The target is the transcription elongation factor GreAB from Thermodesulfobacteriota, or possibly one domain of it.

Target sequence: MDKNKLIQLIIERLESDLELSMSAAKIAHEASTNDETQPDNKYDTLSLESSYIAQGHANRAQQLRRSIDNYKNLFVRDFSNQQHVAMTALVGIEYEDETTRQLFIGPDSGGLKVFFDQYEIFVVTMESPLCKALLGKQLGDIITLGRENDQEFEIVSIY

Starting minibinder sequence: SFRELMRDEIMVQIRKAISQLAETAAPASSTSSKEEKDEYRAQMVALFIIIKEYLAQLRLLDQ

Co-folded model of the target and the binder:
Amino acid sequence: MDKNKLIQLIIERLESDLELSMSAAKIAHEASTNDETQPDNKYDTLSLESSYIAQGHANRAQQLRRSIDNYKNLFVRDFSNQQHVAMTALVGIEYEDETTRQLFIGPDSGGLKVFFDQYEIFVVTMESPLCKALLGKQLGDIITLGRENDQEFEIVSIY
Amino acid sequence: SFRELMRDEIMVQIRKAISQLAETAAPASSTSSKEEKDEYRAQMVALFIIIKEYLAQLRLLDQ
Repeated sequence: MDKNKLIQLIIERLESDLELSMSAAKIAHEASTNDETQPDNKYDTLSLESSYIAQGHANRAQQLRRSIDNYKNLFVRDFSNQQHVAMTALVGIEYEDETTRQLFIGPDSGGLKVFFDQYEIFVVTMESPLCKALLGKQLGDIITLGRENDQEFEIVSIY
Repeated sequence: SFRELMRDEIMVQIRKAISQLAETAAPASSTSSKEEKDEYRAQMVALFIIIKEYLAQLRLLDQ
């Protein structure tokens, strides 16, 4: 399992989202300054509303740049000699019906799903109940989660 | 089910964004400068964009 390739796929997904936010910011900016809506003064309400909408999209783009930097600077740990789930672990879980899921412990962007090799990989972060239940756990540990403790699974891989 | 766990993960992010929005809502008083109000509005737009993105993920999960 090449986790550096997984992280690059996450970065590429975030870069795609960044391009969408930058495009939305550009579109909103152009709406605030076009000849038909451009004010004789800068206090025209229509132009002003488009201006802070453009800034909002730009702020989202800045957040995405920070997330991309976090992933680019991420130190990817080798778990071959470590048996406890921690940051940058790729954790395999198995349910009683033998279905398996792959979870990556990341610094941000929880909820993100990427396809890597033949797997759907779901990013989870330190703030989530699932990640909190996994942290510090070892191969073979059984975890119970869910509103009525109705989700039971085993840790079957840590990379 | 794993689908329920994934929904809960996305809801964590939505609740976080809503909490940040609530924390930034106070500056909309009559004493705030125009610049402060515009910064607040831009922050609100950014948070709504994040919420919209997660709601879209939720809809895809439910398919």

All structures and changes in binding described here are computed by a model, not measured.

The first mutant carries E4D and E9R, both in the binder's first helix, and the model rates it much less likely to bind than the starting design. Binder E4 sits near the like-charged target D150, and aspartate keeps that charge. Binder E9 rests against target V124 and hydrogen bonds to target S128, so a longer, positive arginine is the more drastic replacement. The mutant cannot be placed reliably, leaving its contacts unknown. The starting design stays as the current lead.

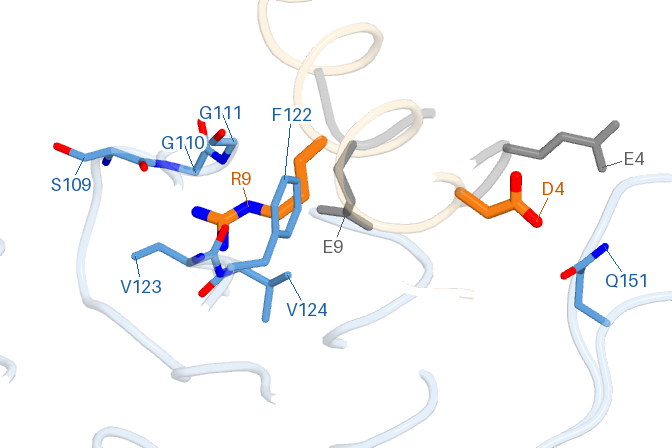
E9R and E4D, overlaid on the earlier pose near target F122, V124 and Q151, with old side chains in gray, new ones in orange and target residues in blue. Dashes in these pictures mark polar contacts in a single prediction; the text counts only contacts that most of the models share.

With E9V and R41V, predicted binding becomes much less likely. Valine at binder position 9 has no polar group to offer target S128. In the second helix, it is also far shorter than R41, which lies against target Y52. Either loss could matter, and no dependable structure emerges to tell them apart.

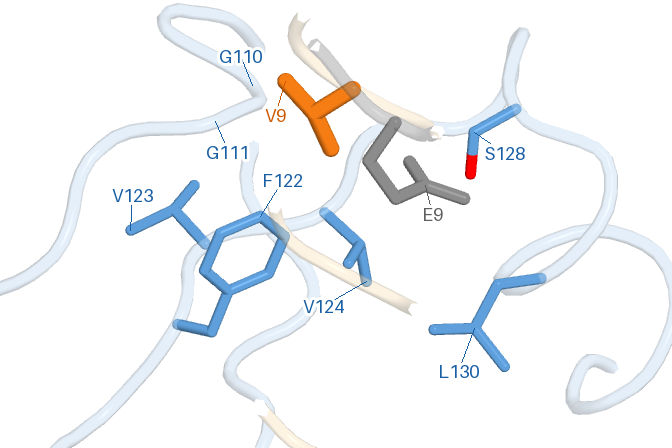
E9V, superimposed on the earlier pose beside target V124, S128 and L130.

The pair F2N and R41Y is much less likely to bind, by the model. Binder F2 nestles among target Y95, R101, L103 and F122, a largely hydrophobic patch that a small, polar asparagine would probably cover poorly. R41Y puts a rigid ring in place of the flexible chain beside target Y52. The binding geometry is uncertain, so these explanations remain inferences.

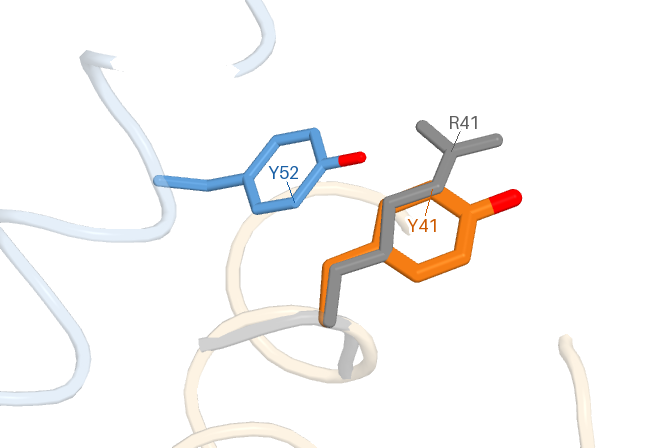
R41Y next to target Y52, with the mutant laid over the earlier pose.

S1L with E53L lowers the modelled likelihood of binding. Binder S1 hydrogen bonds to target Q151 through its backbone, which leucine could in principle still do. Binder E53, in the second helix, forms a salt bridge with target R60, which leucine cannot do. That lost charge pair is the likelier cost, although the model settles on no clear arrangement.

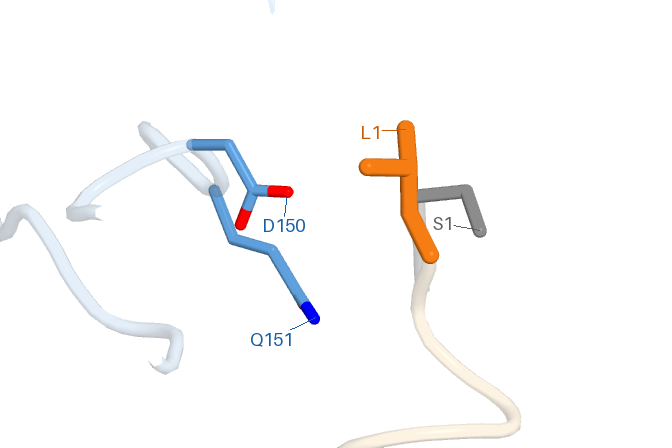
S1L near target D150 and Q151.

A mutant combining F2Y, V12E and A42N comes out much less likely to bind in the model. F2Y adds a hydroxyl to the ring in the target's hydrophobic patch. Binder V12 only grazes target E127 and P129, and glutamate there could be repelled by E127. A42N enlarges a small side chain that sits against target Q55. With no trustworthy complex, the effects cannot be separated.

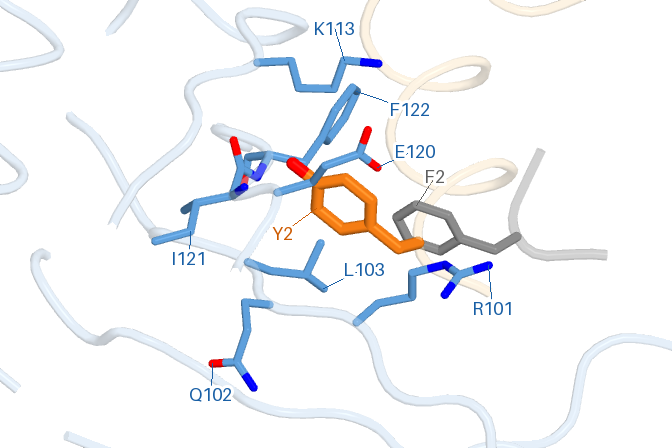
F2Y, overlaid on the earlier pose near target R101, L103 and F122.

E9D and E53R together make binding much less likely, by the model. Aspartate keeps the charge of binder E9 but is a carbon shorter, and may not reach target S128. Arginine at binder position 53 would turn the salt bridge with target R60 into a meeting of positive charges. How the mutant would sit is unresolved.

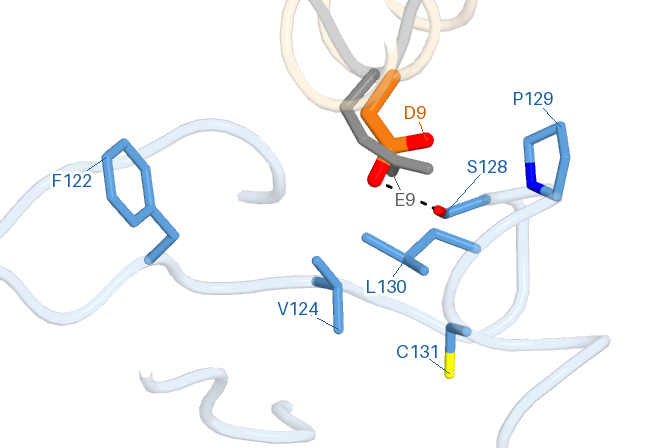
E9D among target V124, S128, P129 and L130.

For E9M with A42E, the model again finds binding much less likely and gives no firm placement. Methionine might preserve binder E9's contact with target V124, but is a poor hydrogen-bond partner for target S128. A42E brings bulk and charge up against target Q55. Each E9 mutant so far has a second replacement, yet their shared outcome suggests that glutamate's length and carboxylate both matter.

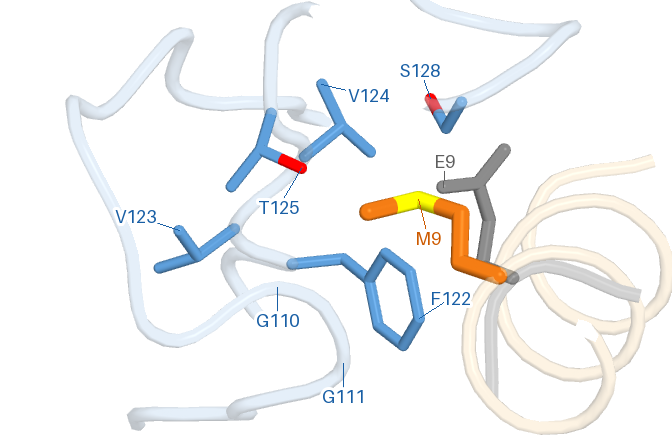
E9M, superimposed on the earlier pose near target V124, T125 and S128.

The mutant with F2Y and M6Q is predicted to be much less likely to bind. Binder F2 and M6 lie a helical turn apart, and both lean on target F122. The replacements make both side chains more polar, which plausibly makes them harder to bury, though the predicted complex is too uncertain to show this.

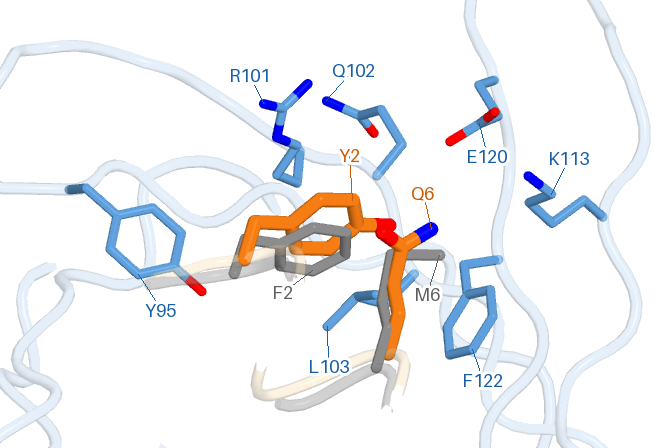
F2Y and M6Q near target Y95, R101, L103 and F122.

Combining A42S, F48Q and Q57M in the second helix leaves the design much less likely to bind, by the model. A42S is a small change beside target Q55, and binder Q57 only brushes target G111 and L112. Binder F48 has no lasting contact with the target, but it may help hold the binder's helices together, a role glutamine would fill poorly. No reliable structure is available to check this, and the starting design remains the current lead.

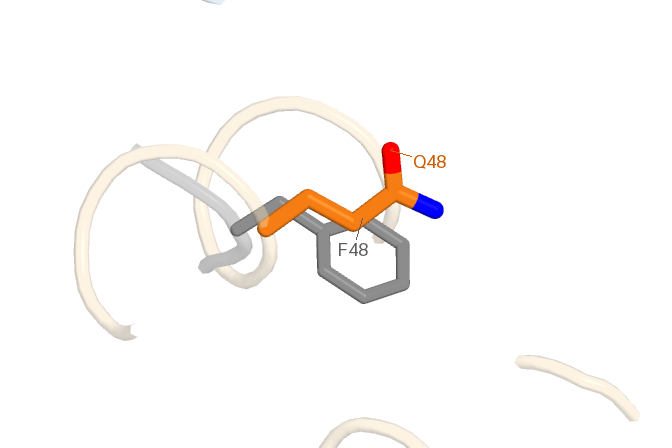
F48Q, overlaid on the earlier pose, with no target residue near enough to draw.

V12W, Q13E and A42S give a mutant that the model finds more likely to bind. Where valine hardly reached the target, binder W12 lies across the target loop at E127, S128 and P129. Binder E13 and S42 keep their predecessors' contacts with target G110 and Q55, respectively, and binder L5 gains contact with target F153. The broad tryptophan ring is the most visible improvement, but its contribution is not isolated. All three replacements are carried forward in what is now the current lead.

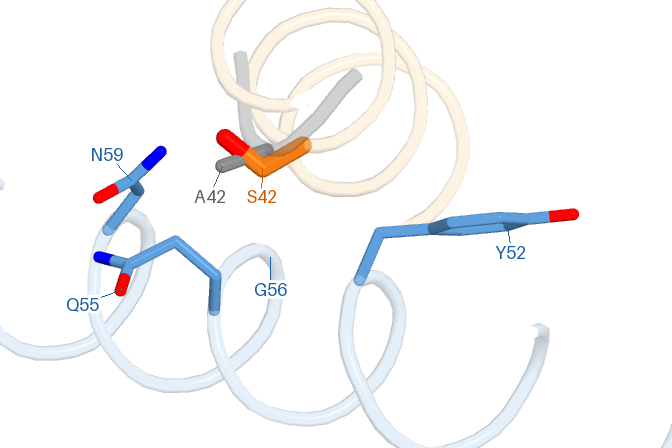
A42S beside target Y52, Q55, G56 and N59.

Adding A28R and S33D makes the design less likely to bind, by the model. Binder position 28, in the first helix, and position 33, in the connecting loop, make no steady contact with the target before or after. Binder I49 even gains contact with target G56, so the contacts do not explain the decline. Neither replacement is kept.

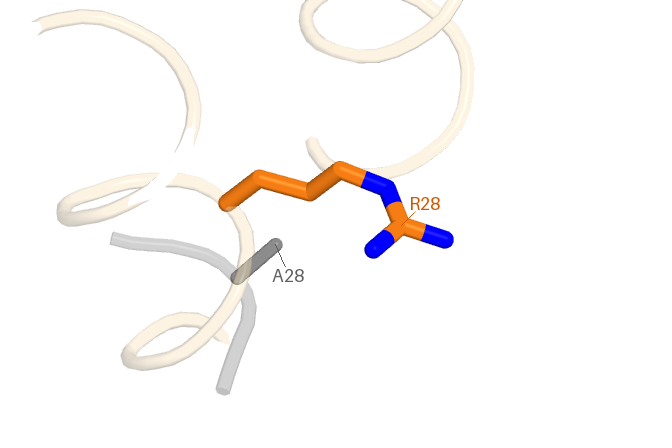
A28R, with no target residue close enough to appear.

With R41K and Q57M, the predicted likelihood of binding rises. Binder K41 rests on target Y52 as arginine did, keeping a long, flexible, positive side chain there. Binder M57 settles against target G111, which glutamine only skimmed, and a nonpolar chain may suit the exposed backbone surface of a glycine. Both replacements join the current lead. Since A42S and Q57M have now each appeared in an improved design, F48Q becomes the main suspect in the earlier mutant they shared.

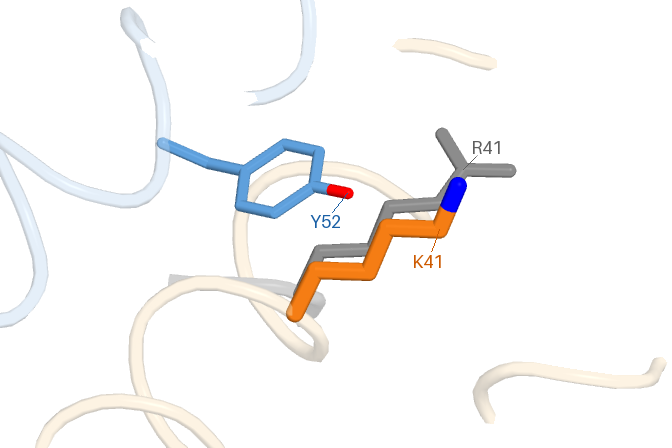
R41K alongside target Y52.

S1F with F2Y is much less likely to bind than the current lead, according to the model, and has no well-defined position on the target. S1F adds a bulky ring where the binder's backbone hydrogen bonds to target Q151. Binder F2 by now touches target I93 as well as Y95, R101, L103 and F122. Every mutant containing F2Y has fared badly, which hints that this patch does not accommodate a hydroxyl, although F2Y is never tested alone.

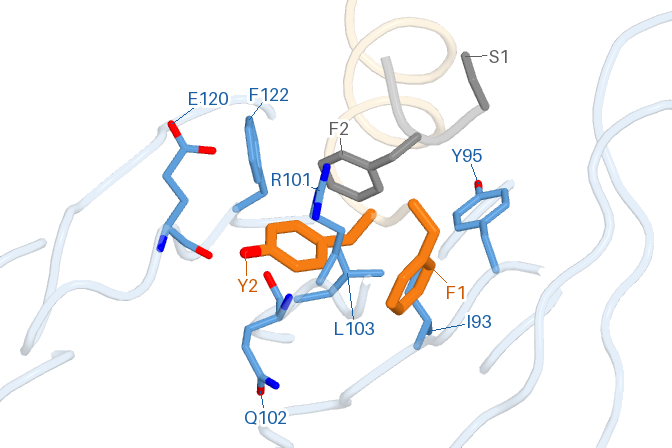
F2Y and S1F, laid over the earlier pose near target I93, Y95, R101, L103 and F122.

Modelled binding is much less likely after E9Y and K16L. In the current lead, binder E9 hydrogen bonds to target S128 and to the backbone of target L130, while also resting against L130. A bulky tyrosine is unlikely to reproduce that fit. K16L removes the charge behind a salt bridge with target E127. The mutant cannot be positioned with confidence, perhaps because both replacements disturb the hold on the same target loop.

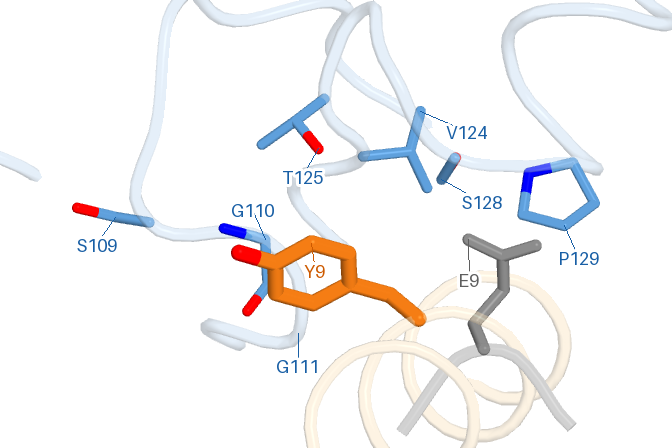
E9Y, superimposed on the earlier pose near target V124, T125, S128 and P129.

The model judges a mutant with E4M and L5M much less likely to bind. Methionine at binder position 4 removes the like charge near target D150, but also the carboxylate of a residue that now hydrogen bonds to target Q151. Binder L5 fits against target L130, Q151 and F153, where a flexible methionine may sit less snugly than branched leucine. The new contacts are unknown because the complex is poorly defined.

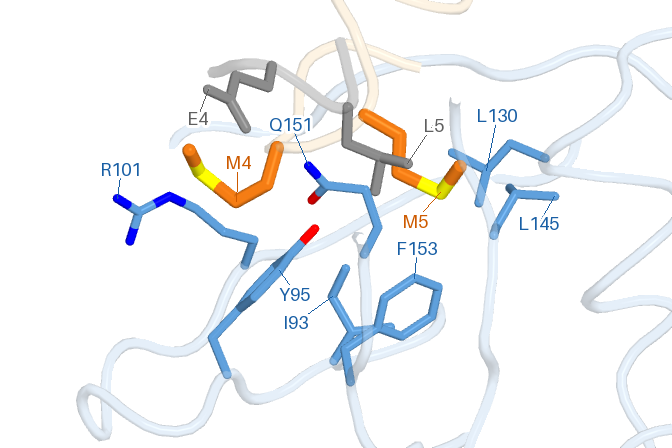
L5M and E4M, overlaid on the earlier pose near target L130, L145, Q151 and F153.

Reverting position 13 with E13Q while adding Q43G makes binding less likely, by the model. Before and after, binder residue 13 only lightly touches target G110 and T125, as binder residue 43 does target N59. The losses lie elsewhere: binder E9's hydrogen bond to the target L130 backbone, binder S42's hydrogen bond to target N59, and binder M57's contact with target G111. Glycine may loosen the second helix, though the lost charge at position 13 could also contribute.

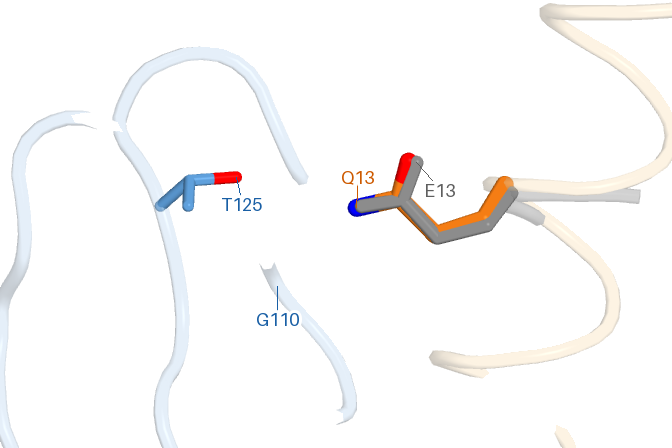
E13Q near target G110 and T125.

L5F and A46Q yield a design that is much less likely to bind in the prediction. Binder F5 keeps target Q151 and F153 but trades target L130 for L145. Binder Q46 reaches target N59 and R60, which alanine scarcely touched, and hydrogen bonds to target Q63. However, the binder shifts as a whole. Its S42 loses the hydrogen bond to target N59, and its I49 and M57 come away from target R60 and G111, respectively. The ring at position 5 may be too large for the original fit, though glutamine could share the responsibility.

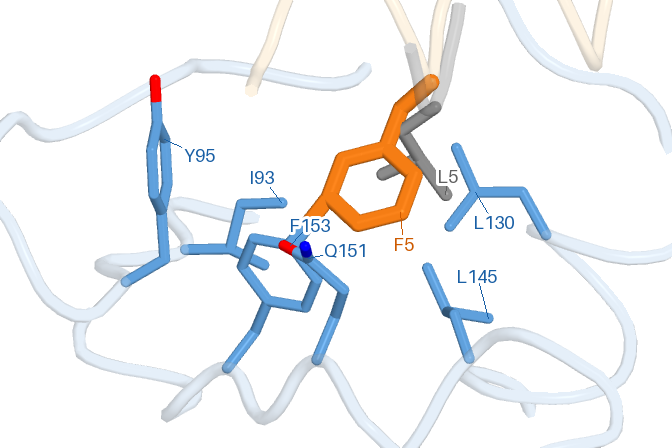
L5F among target I93, Y95, L130, L145, Q151 and F153.

The mutant with S30A and A46M is more likely to bind, by the model. Binder position 30 has no steady target contact as either serine or alanine. Binder M46 fills out the space against target N59 and R60, and binder M6 gains contact with target L103. As in the A46Q mutant, the binder loses S42's hydrogen bond to target N59 and I49's contact with target R60, so these appear dispensable. Methionine's added nonpolar surface is the likely benefit, although alanine may also stabilize the first helix. The current lead takes on both replacements.

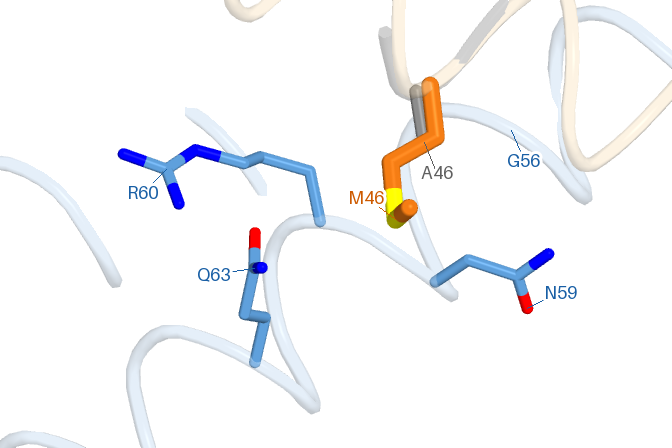
A46M beside target G56, N59, R60 and Q63.

Q20K with V45I reduces the likelihood of binding in the model. Binder position 20 makes no stable contact with the target either way. Binder I45 meets the same target residues as valine, Y52, I53 and G56, and binder D38 newly touches and hydrogen bonds to target Y52. The contacts offer no clear reason for the drop, and the current lead is unchanged.

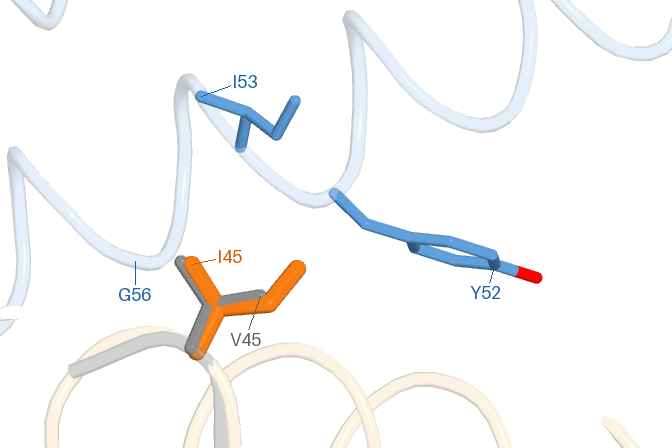
V45I against target Y52, I53 and G56.

The best design overall is the current lead, carrying V12W, Q13E, S30A, R41K, A42S, A46M and Q57M. By the model, it is much more likely to bind than the starting design, and its interface is predicted with confidence.

Final sequence: SFRELMRDEIMWEIRKAISQLAETAAPASATSSKEEKDEYKSQMVMLFIIIKEYLAMLRLLDQ

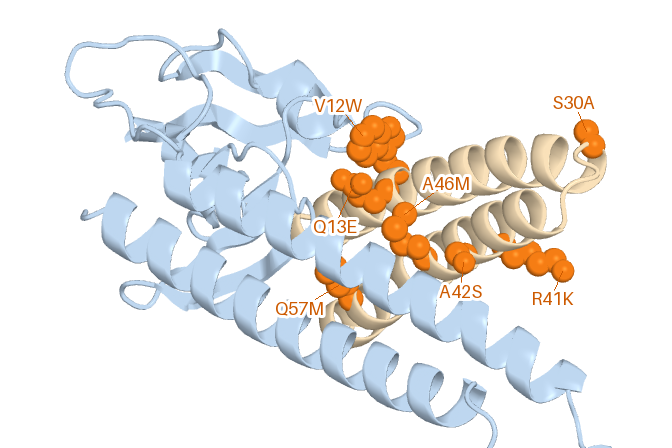
The whole final complex, with the target in pale blue, the binder in pale orange and side chains that differ from the start as orange spheres.

The predictions favor a binder that holds this target with both helices, though each preference is inferred from replacements made in combination. On the first helix, they favor nonpolar F2 and M6 against the patch around target L103 and F122, and a medium-sized L5 against target L130 and F153. They favor glutamate at binder position 9, hydrogen bonding to target S128 and the L130 backbone, and a broad W12 over target E127 to P129.

On the second helix, the favored design places a long, positive K41 on target Y52, a small S42 by target Q55, and V45 against target Y52, I53 and G56. Nonpolar M46, I49 and I50 cover target H57, N59 and R60, while acidic E53 pairs with target R60. Binder Y54 hydrogen bonds to the backbone of target G110, and binder M57 covers target G111.

The predictions argue against replacing binder E9, adding polarity at binder positions 2, 6 or 48, changing L5, removing the negative charge at 53, or putting glycine in the second helix. They tend to favor added nonpolar surface where the binder only just reaches the target, provided the existing fit is preserved.